The target was an oxidoreductase molybdopterin-binding domain-containing protein from an Actinomycetota bacterium: MVFNVESSVPDVKEKDWRLVINGRVKNPVDLSIEQLKSDFRQESVETNILCLRGVRIKGHWSGVALKKILEVVQVRRDANWIRVKAYSDYAEPVRFDDAKQDSVIVAHSLDGETIPKKQGGLLRLVVPEKYAYKSVKWINELNVLAERPDGFWEKKGYPYKDQSNSA

The starting design was an 82-residue minibinder: QESEEERKKKLKILFKIFLEYKNYEHVKDTVEDELYLLLSEEQRKEFDERSEKGDEAFEEDDQEVYNEFMEFMIKLTKEVLQ

The binder's second helix lay across the site, between the target's aromatic Phe152, Trp153 and Tyr158 and its positively charged Arg53, Lys118 and Lys137. The first helix shared the aromatic patch, the third met target Lys117 and Lys118, and the fourth rested against target Phe3 and Val5.

All structures and shifts in binding described here came from computation, not experiment. Each variant carried two changes to the binder and was compared with the parent, the best design up to that point.

## Variant 1: positions 30 and 59

Changing Thr30 to Met and Glu59 to Asn gave a variant that ranked better and became the parent. In the second helix, Thr30 had touched only target Trp153, whereas methionine also reached Tyr133 and Tyr158. Its flexible, nonpolar side chain plausibly suited these rings. Asn59 kept glutamate's hydrogen bonds to the backbone of target Lys117 and Lys118, with less packing. Neither change was tested alone.

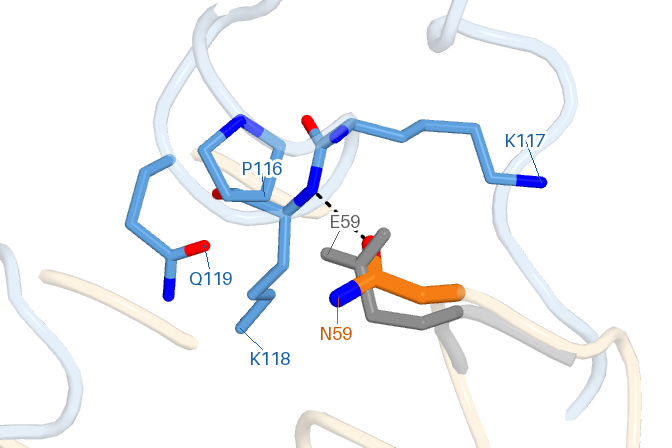
Glu59 to Asn beside target Pro116, Lys117 and Lys118, with the old side chain gray, the new one orange and target residues blue. Each close-up shows one of several predicted models, with close polar atoms joined by dashes; only those that persist from model to model count as bonds in the text.

## Variant 2: positions 26 and 70

With His26 to Tyr and Met70 to Leu, the ranking hardly moved, and the parent stayed. Tyrosine kept histidine's contacts with target Tyr90 and Trp138 and added others, including a hydrogen bond to the Lys137 backbone. In the fourth helix, however, leucine lost methionine's packing against target Phe3. Gain and loss may have cancelled.

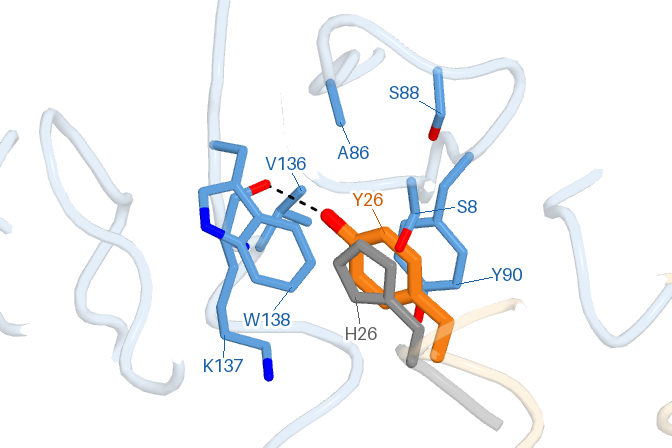
His26 to Tyr among target Ser8, Ala86, Tyr90, Lys137 and Trp138.

## Variant 3: positions 37 and 47

Leu37 to Glu with Phe47 to Leu ranked about level with the parent and was set aside. Leu37 had no consistent contact in this parent, and glutamate packed against target Arg53 without forming a salt bridge. Phe47 had only grazed that arginine, so leucine gave up little.

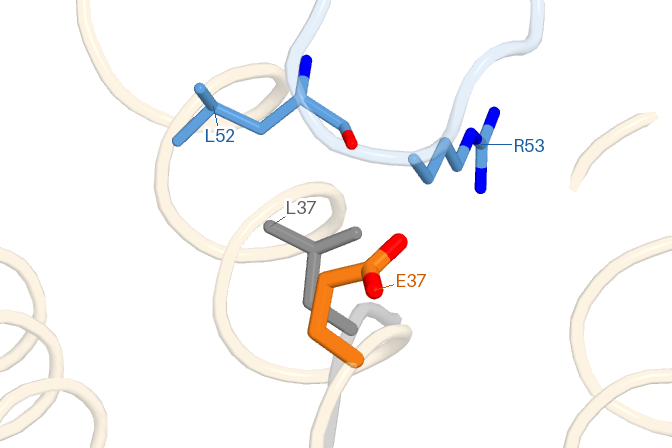
Leu37 to Glu near target Leu52 and Arg53, with the old binder superimposed on the new pose.

## Variant 4: positions 25 and 32

The variant carrying Glu25 to Gln and Glu32 to Met ranked worse. Glutamine stayed against target Trp138 and gained a backbone hydrogen bond to Ser8, but lost the salt bridge to Lys118. Position 32 only brushed target Arg53 either way. Removing two negative charges near basic target residues may have contributed.

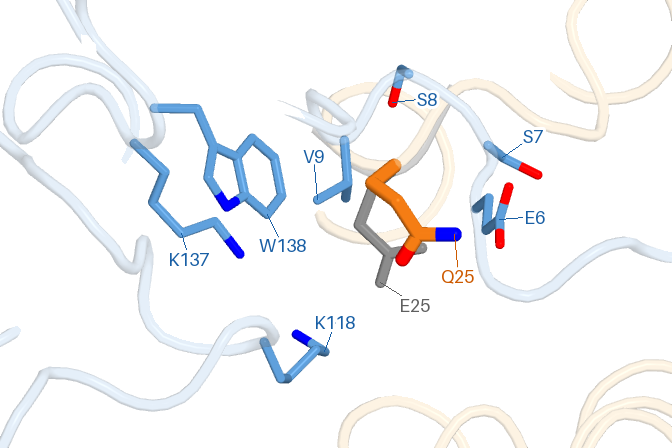
Glu25 to Gln near target Ser8, Lys118 and Trp138.

## Variant 5: positions 26 and 29

His26 to Met together with Asp29 to Gln also ranked worse. Histidine had packed against target Tyr90 and Trp138, while aspartate had formed salt bridges with Lys118 and Lys137. The binder now adopted a different pose, with both new residues touching target Met1. The lost ring and charge had probably helped position the second helix.

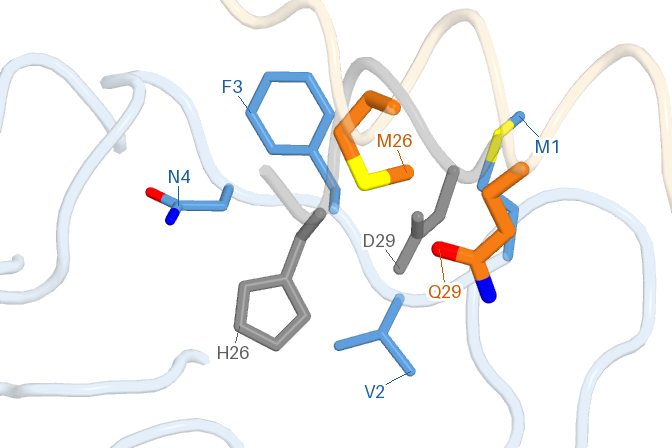
His26 to Met and Asp29 to Gln near target Met1 to Asn4, with the old binder overlaid on the new pose.

## Variant 6: positions 10 and 71

Lys10 to Gln and Glu71 to Asp left the ranking essentially unchanged and were not kept. Both sat at the fringe. Glutamine, like lysine, only skimmed target Tyr158, and the shorter aspartate lost a faint contact with target Met1.

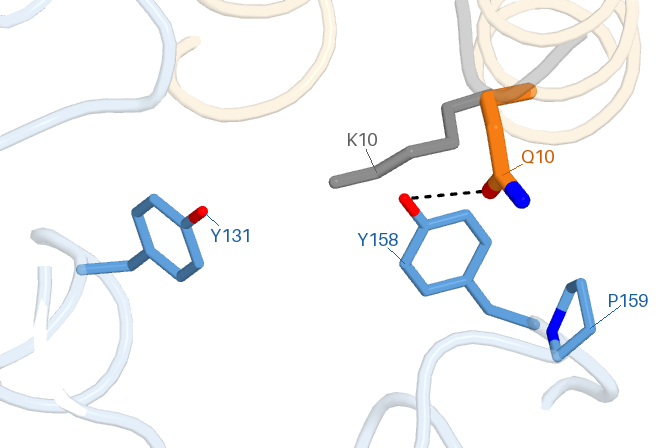
Lys10 to Gln beside target Tyr158 and Pro159.

## Variant 7: positions 14 and 34

Changing Leu14 to Ala and Glu34 to Asn produced a variant that ranked far better and took over as parent. Glu34 had lacked a steady partner, but the shorter, neutral asparagine hydrogen-bonded to target Tyr158. In the first helix, alanine kept leucine's contact with that tyrosine and lost the one with Trp153. Less bulk may have let the helices settle closer, since binder Lys10 now packed against target Pro159 and binder Asp33 bonded to the backbone of target Leu52. The credit belonged to the pair.

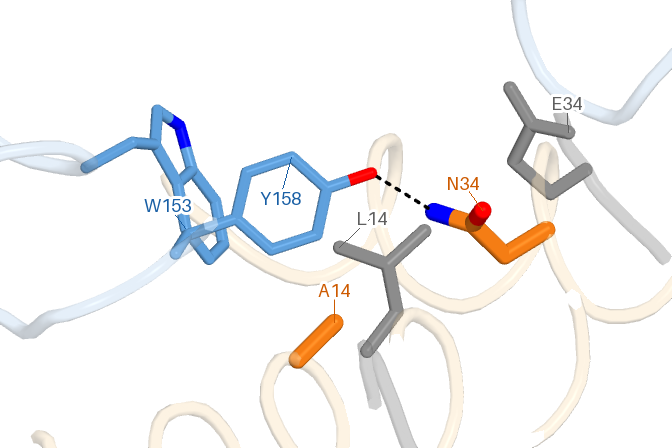
Leu14 to Ala and Glu34 to Asn beside target Trp153 and Tyr158.

## Variant 8: positions 28 and 52

Lys28 to Ala with Glu52 to Leu ranked worse. Alanine removed a positive charge close to target Lys118, which should have eased repulsion, and binder position 52 had no stable target contact before or after. These contacts did not explain the decline.

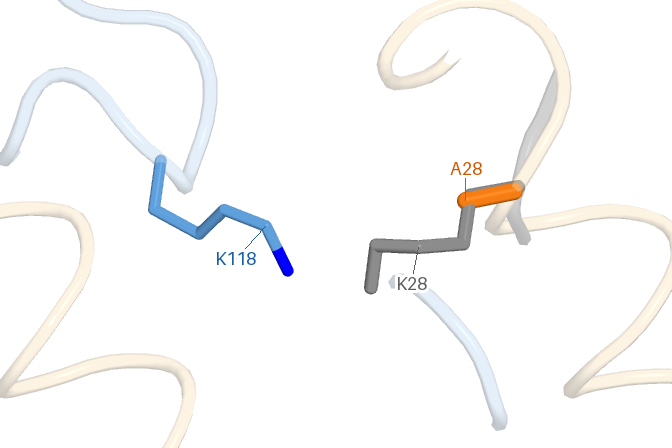
Lys28 to Ala near target Lys118.

## Variant 9: positions 34 and 70

After Asn34 to Val and Met70 to Phe, the design ranked far worse. Valine packed against target Tyr133, Trp153 and Tyr158 but could not make asparagine's hydrogen bond. Phenylalanine lost contact with target Phe3, and the pose shifted. Because leucine had lost that same contact in a variant that held its rank, position 34 was the likelier cause, though unproven.

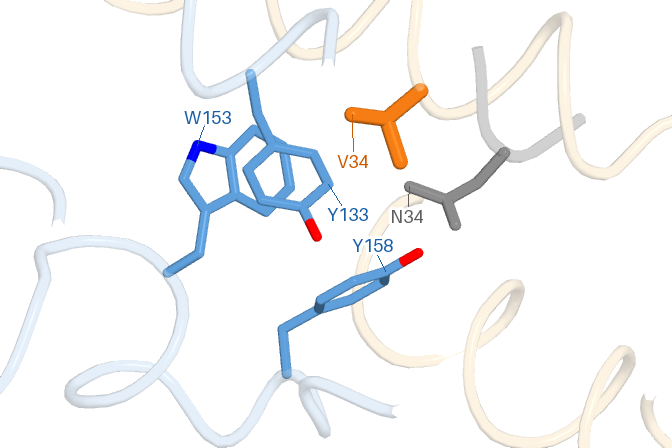
Asn34 to Val among target Tyr133, Trp153 and Tyr158, with the old binder superimposed on the new pose.

## Variant 10: positions 10 and 24

Combining Lys10 to Met with Tyr24 to Ile ranked worse. Methionine preserved lysine's packing against target Tyr158 and Pro159. Tyr24, early in the second helix, had touched target Phe3 and Ser8 and hydrogen-bonded to the Asn4 backbone. Isoleucine, lacking both ring and hydroxyl, met target Tyr90 and Phe152 instead, apparently a poor exchange.

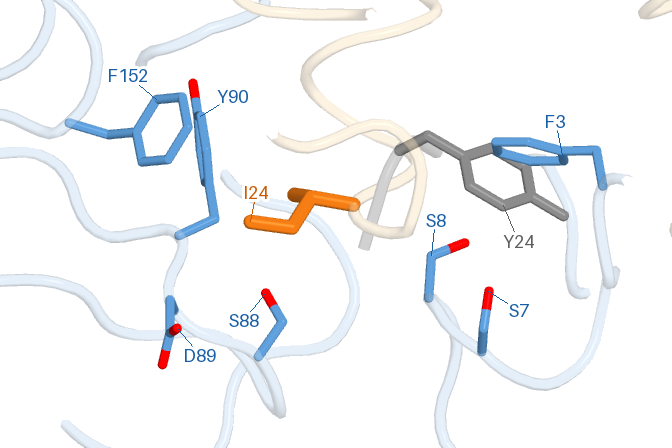
Tyr24 to Ile among target Phe3, Ser8, Tyr90 and Phe152.

## Variant 11: positions 22 and 34

Lys22 to Tyr with Asn34 to Trp ranked far worse. Lys22, in a loop, had scarcely reached target Ser7, while Asn34 had bonded to target Tyr158. The variant could not be placed reliably, so its contacts were unknown. Tryptophan may have been too bulky for a spot that suited a small polar residue.

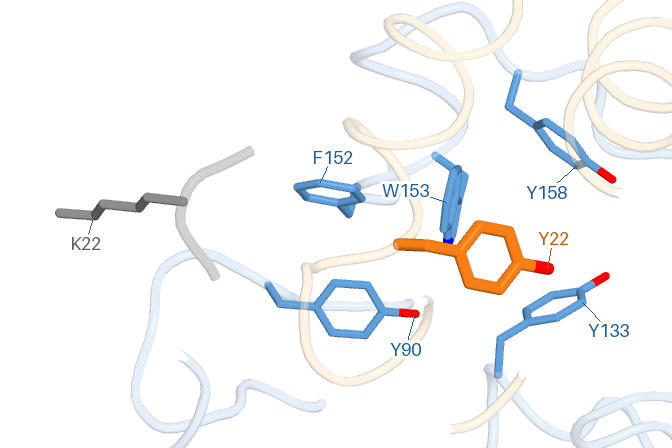
Lys22 to Tyr, with the variant overlaid on the parent's pose and target Tyr90, Tyr133, Phe152, Trp153 and Tyr158 drawn.

## Variant 12: positions 2 and 36

The pairing of Glu2 to Ser and Tyr36 to Arg ranked far worse too. Serine gave up only a glancing contact with target Lys161. Tyr36 had packed against target Arg53, and arginine added hydrogen bonds to the backbone there and at Leu52. Yet the pose shifted, and binder Tyr21 lost its hydrogen bond to target Asp89. A positive charge beside Arg53 may have been unfavorable.

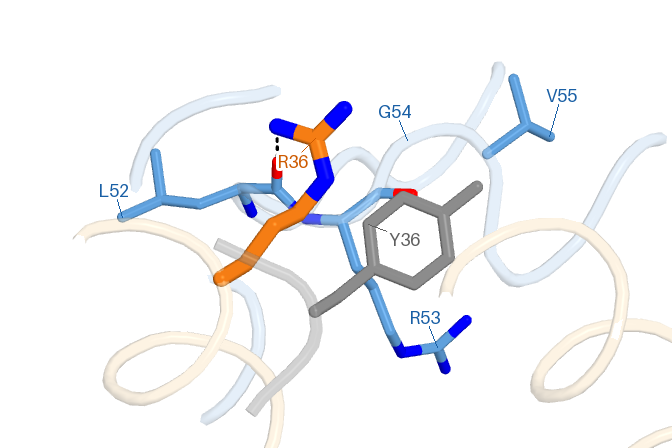
Tyr36 to Arg beside target Leu52 and Arg53.

## Variant 13: positions 32 and 33

Glu32 to Asp and Asp33 to Glu ranked worse. Asp32 lost a marginal contact with target Arg53. Glu33 still touched target Leu52 but lost aspartate's hydrogen bond to its backbone and the packing against Arg53. With charge unchanged, side-chain length seemed to matter.

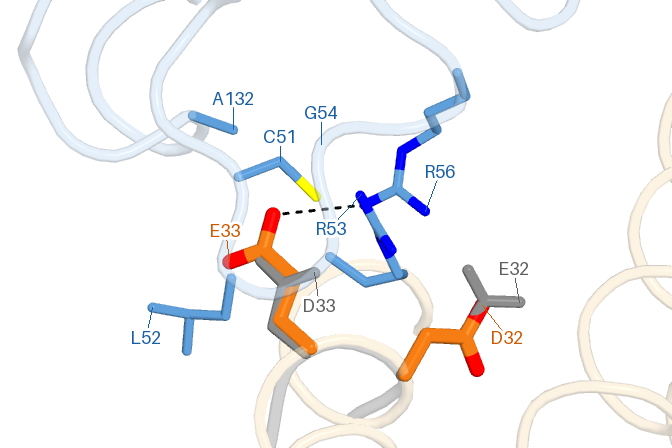
Glu32 to Asp and Asp33 to Glu near target Cys51, Leu52, Arg53 and Arg56.

## Variant 14: positions 17 and 71

With Ile17 to Val and Glu71 to Gln, the variant ranked better and became the parent. The smaller valine retained contacts with target Phe152, Trp153 and Lys156, while nearby binder Ala14 moved from target Tyr158 to Trp153. Gln71 turned a faint touch on target Met1 into a hydrogen bond to its backbone. Either change could have helped, even though binder Asp33 lost its bond to target Leu52.

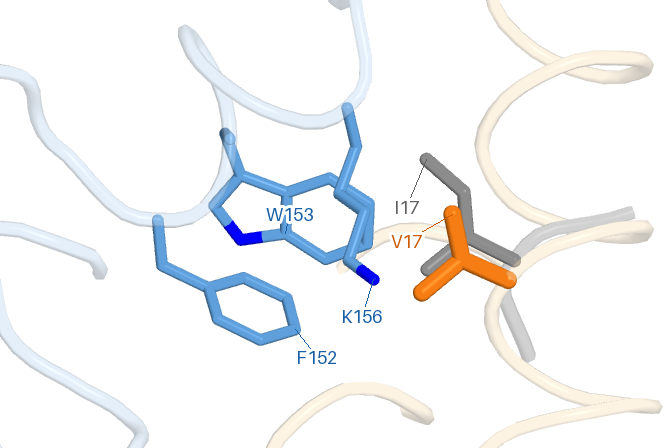
Ile17 to Val against target Phe152, Trp153 and Lys156.

## Variant 15: positions 1 and 25

Gln1 to His with Glu25 to Asp ranked worse. Binder position 1 stayed clear of the target. Aspartate traded glutamate's packing on target Ser8 and Val9 for contact with Trp138 and salt bridges to Lys118 and Lys137. Meanwhile, binder Tyr21 lost target Asp89 and binder Tyr24 lost target Phe3, losses that may have outweighed the new charge pairs.

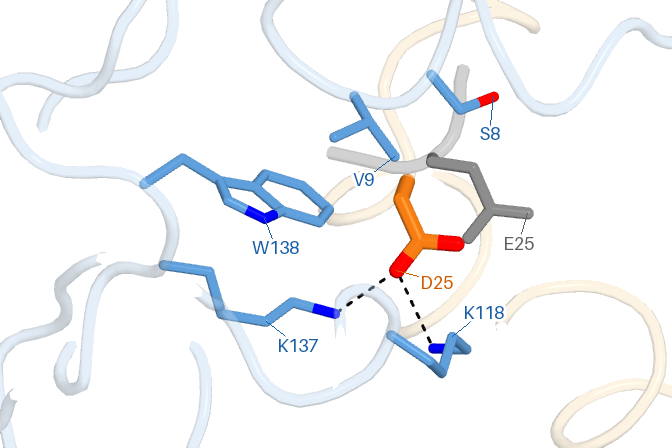
Glu25 to Asp among target Ser8, Val9, Lys118, Lys137 and Trp138.

## Variant 16: positions 22 and 25

Lys22 to Pro alongside Glu25 to Asp likewise ranked worse. Where lysine had grazed target Ser7, proline packed against Met1 and Phe3. Asp25 again bridged to target Lys118 and Lys137, and binder Tyr21 again lost target Asp89. The repeated pattern pointed to the shared aspartate, and showed that extra salt bridges did not guarantee a better rank.

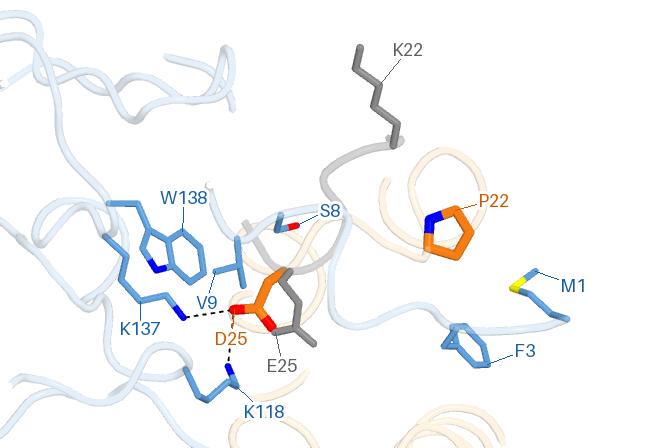
Lys22 to Pro and Glu25 to Asp near target Met1, Phe3, Ser8, Lys118 and Lys137.

## The resulting design

Variant 14 was the best overall, ranking far better than the start, with a confidently predicted interface. It carried Leu14 to Ala, Ile17 to Val, Thr30 to Met, Glu34 to Asn, Glu59 to Asn and Glu71 to Gln.

Its sequence was: QESEEERKKKLKIAFKVFLEYKNYEHVKDMVEDNLYLLLSEEQRKEFDERSEKGDEAFNEDDQEVYNEFMQFMIKLTKEVLQ

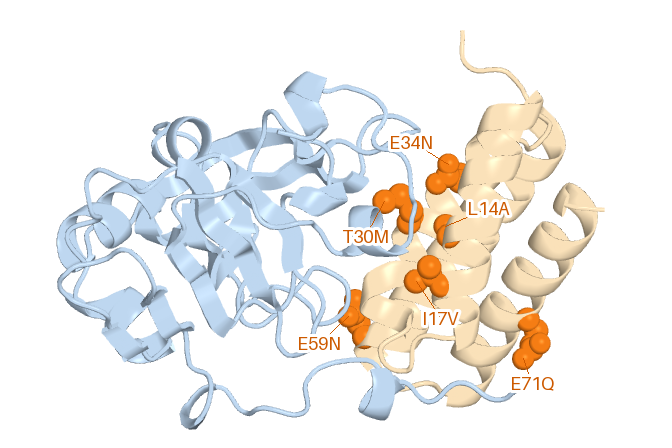
The whole final complex, with the target pale blue, the binder pale orange and side chains that differ from the start as orange spheres.

Although every change was tested in a pair, the predictions favored a consistent pattern. Against the target's aromatic patch, they favored small nonpolar residues at binder positions 14 and 17, methionine at 30 and asparagine bonding to target Tyr158 from 34. Toward the target's basic residues, they favored keeping binder Asp29 and Asp33, with Tyr36 against target Arg53. Binder Tyr24 and Glu25 suited the target's N-terminal stretch, a ring at 26 suited target Tyr90 and Trp138, and neutral amides at 59 and 71 bonded to exposed target backbone.

The predictions argued against valine or tryptophan at binder position 34, arginine at 36, altered acid lengths at 25 and 33, and new contacts that came at the cost of the established pose.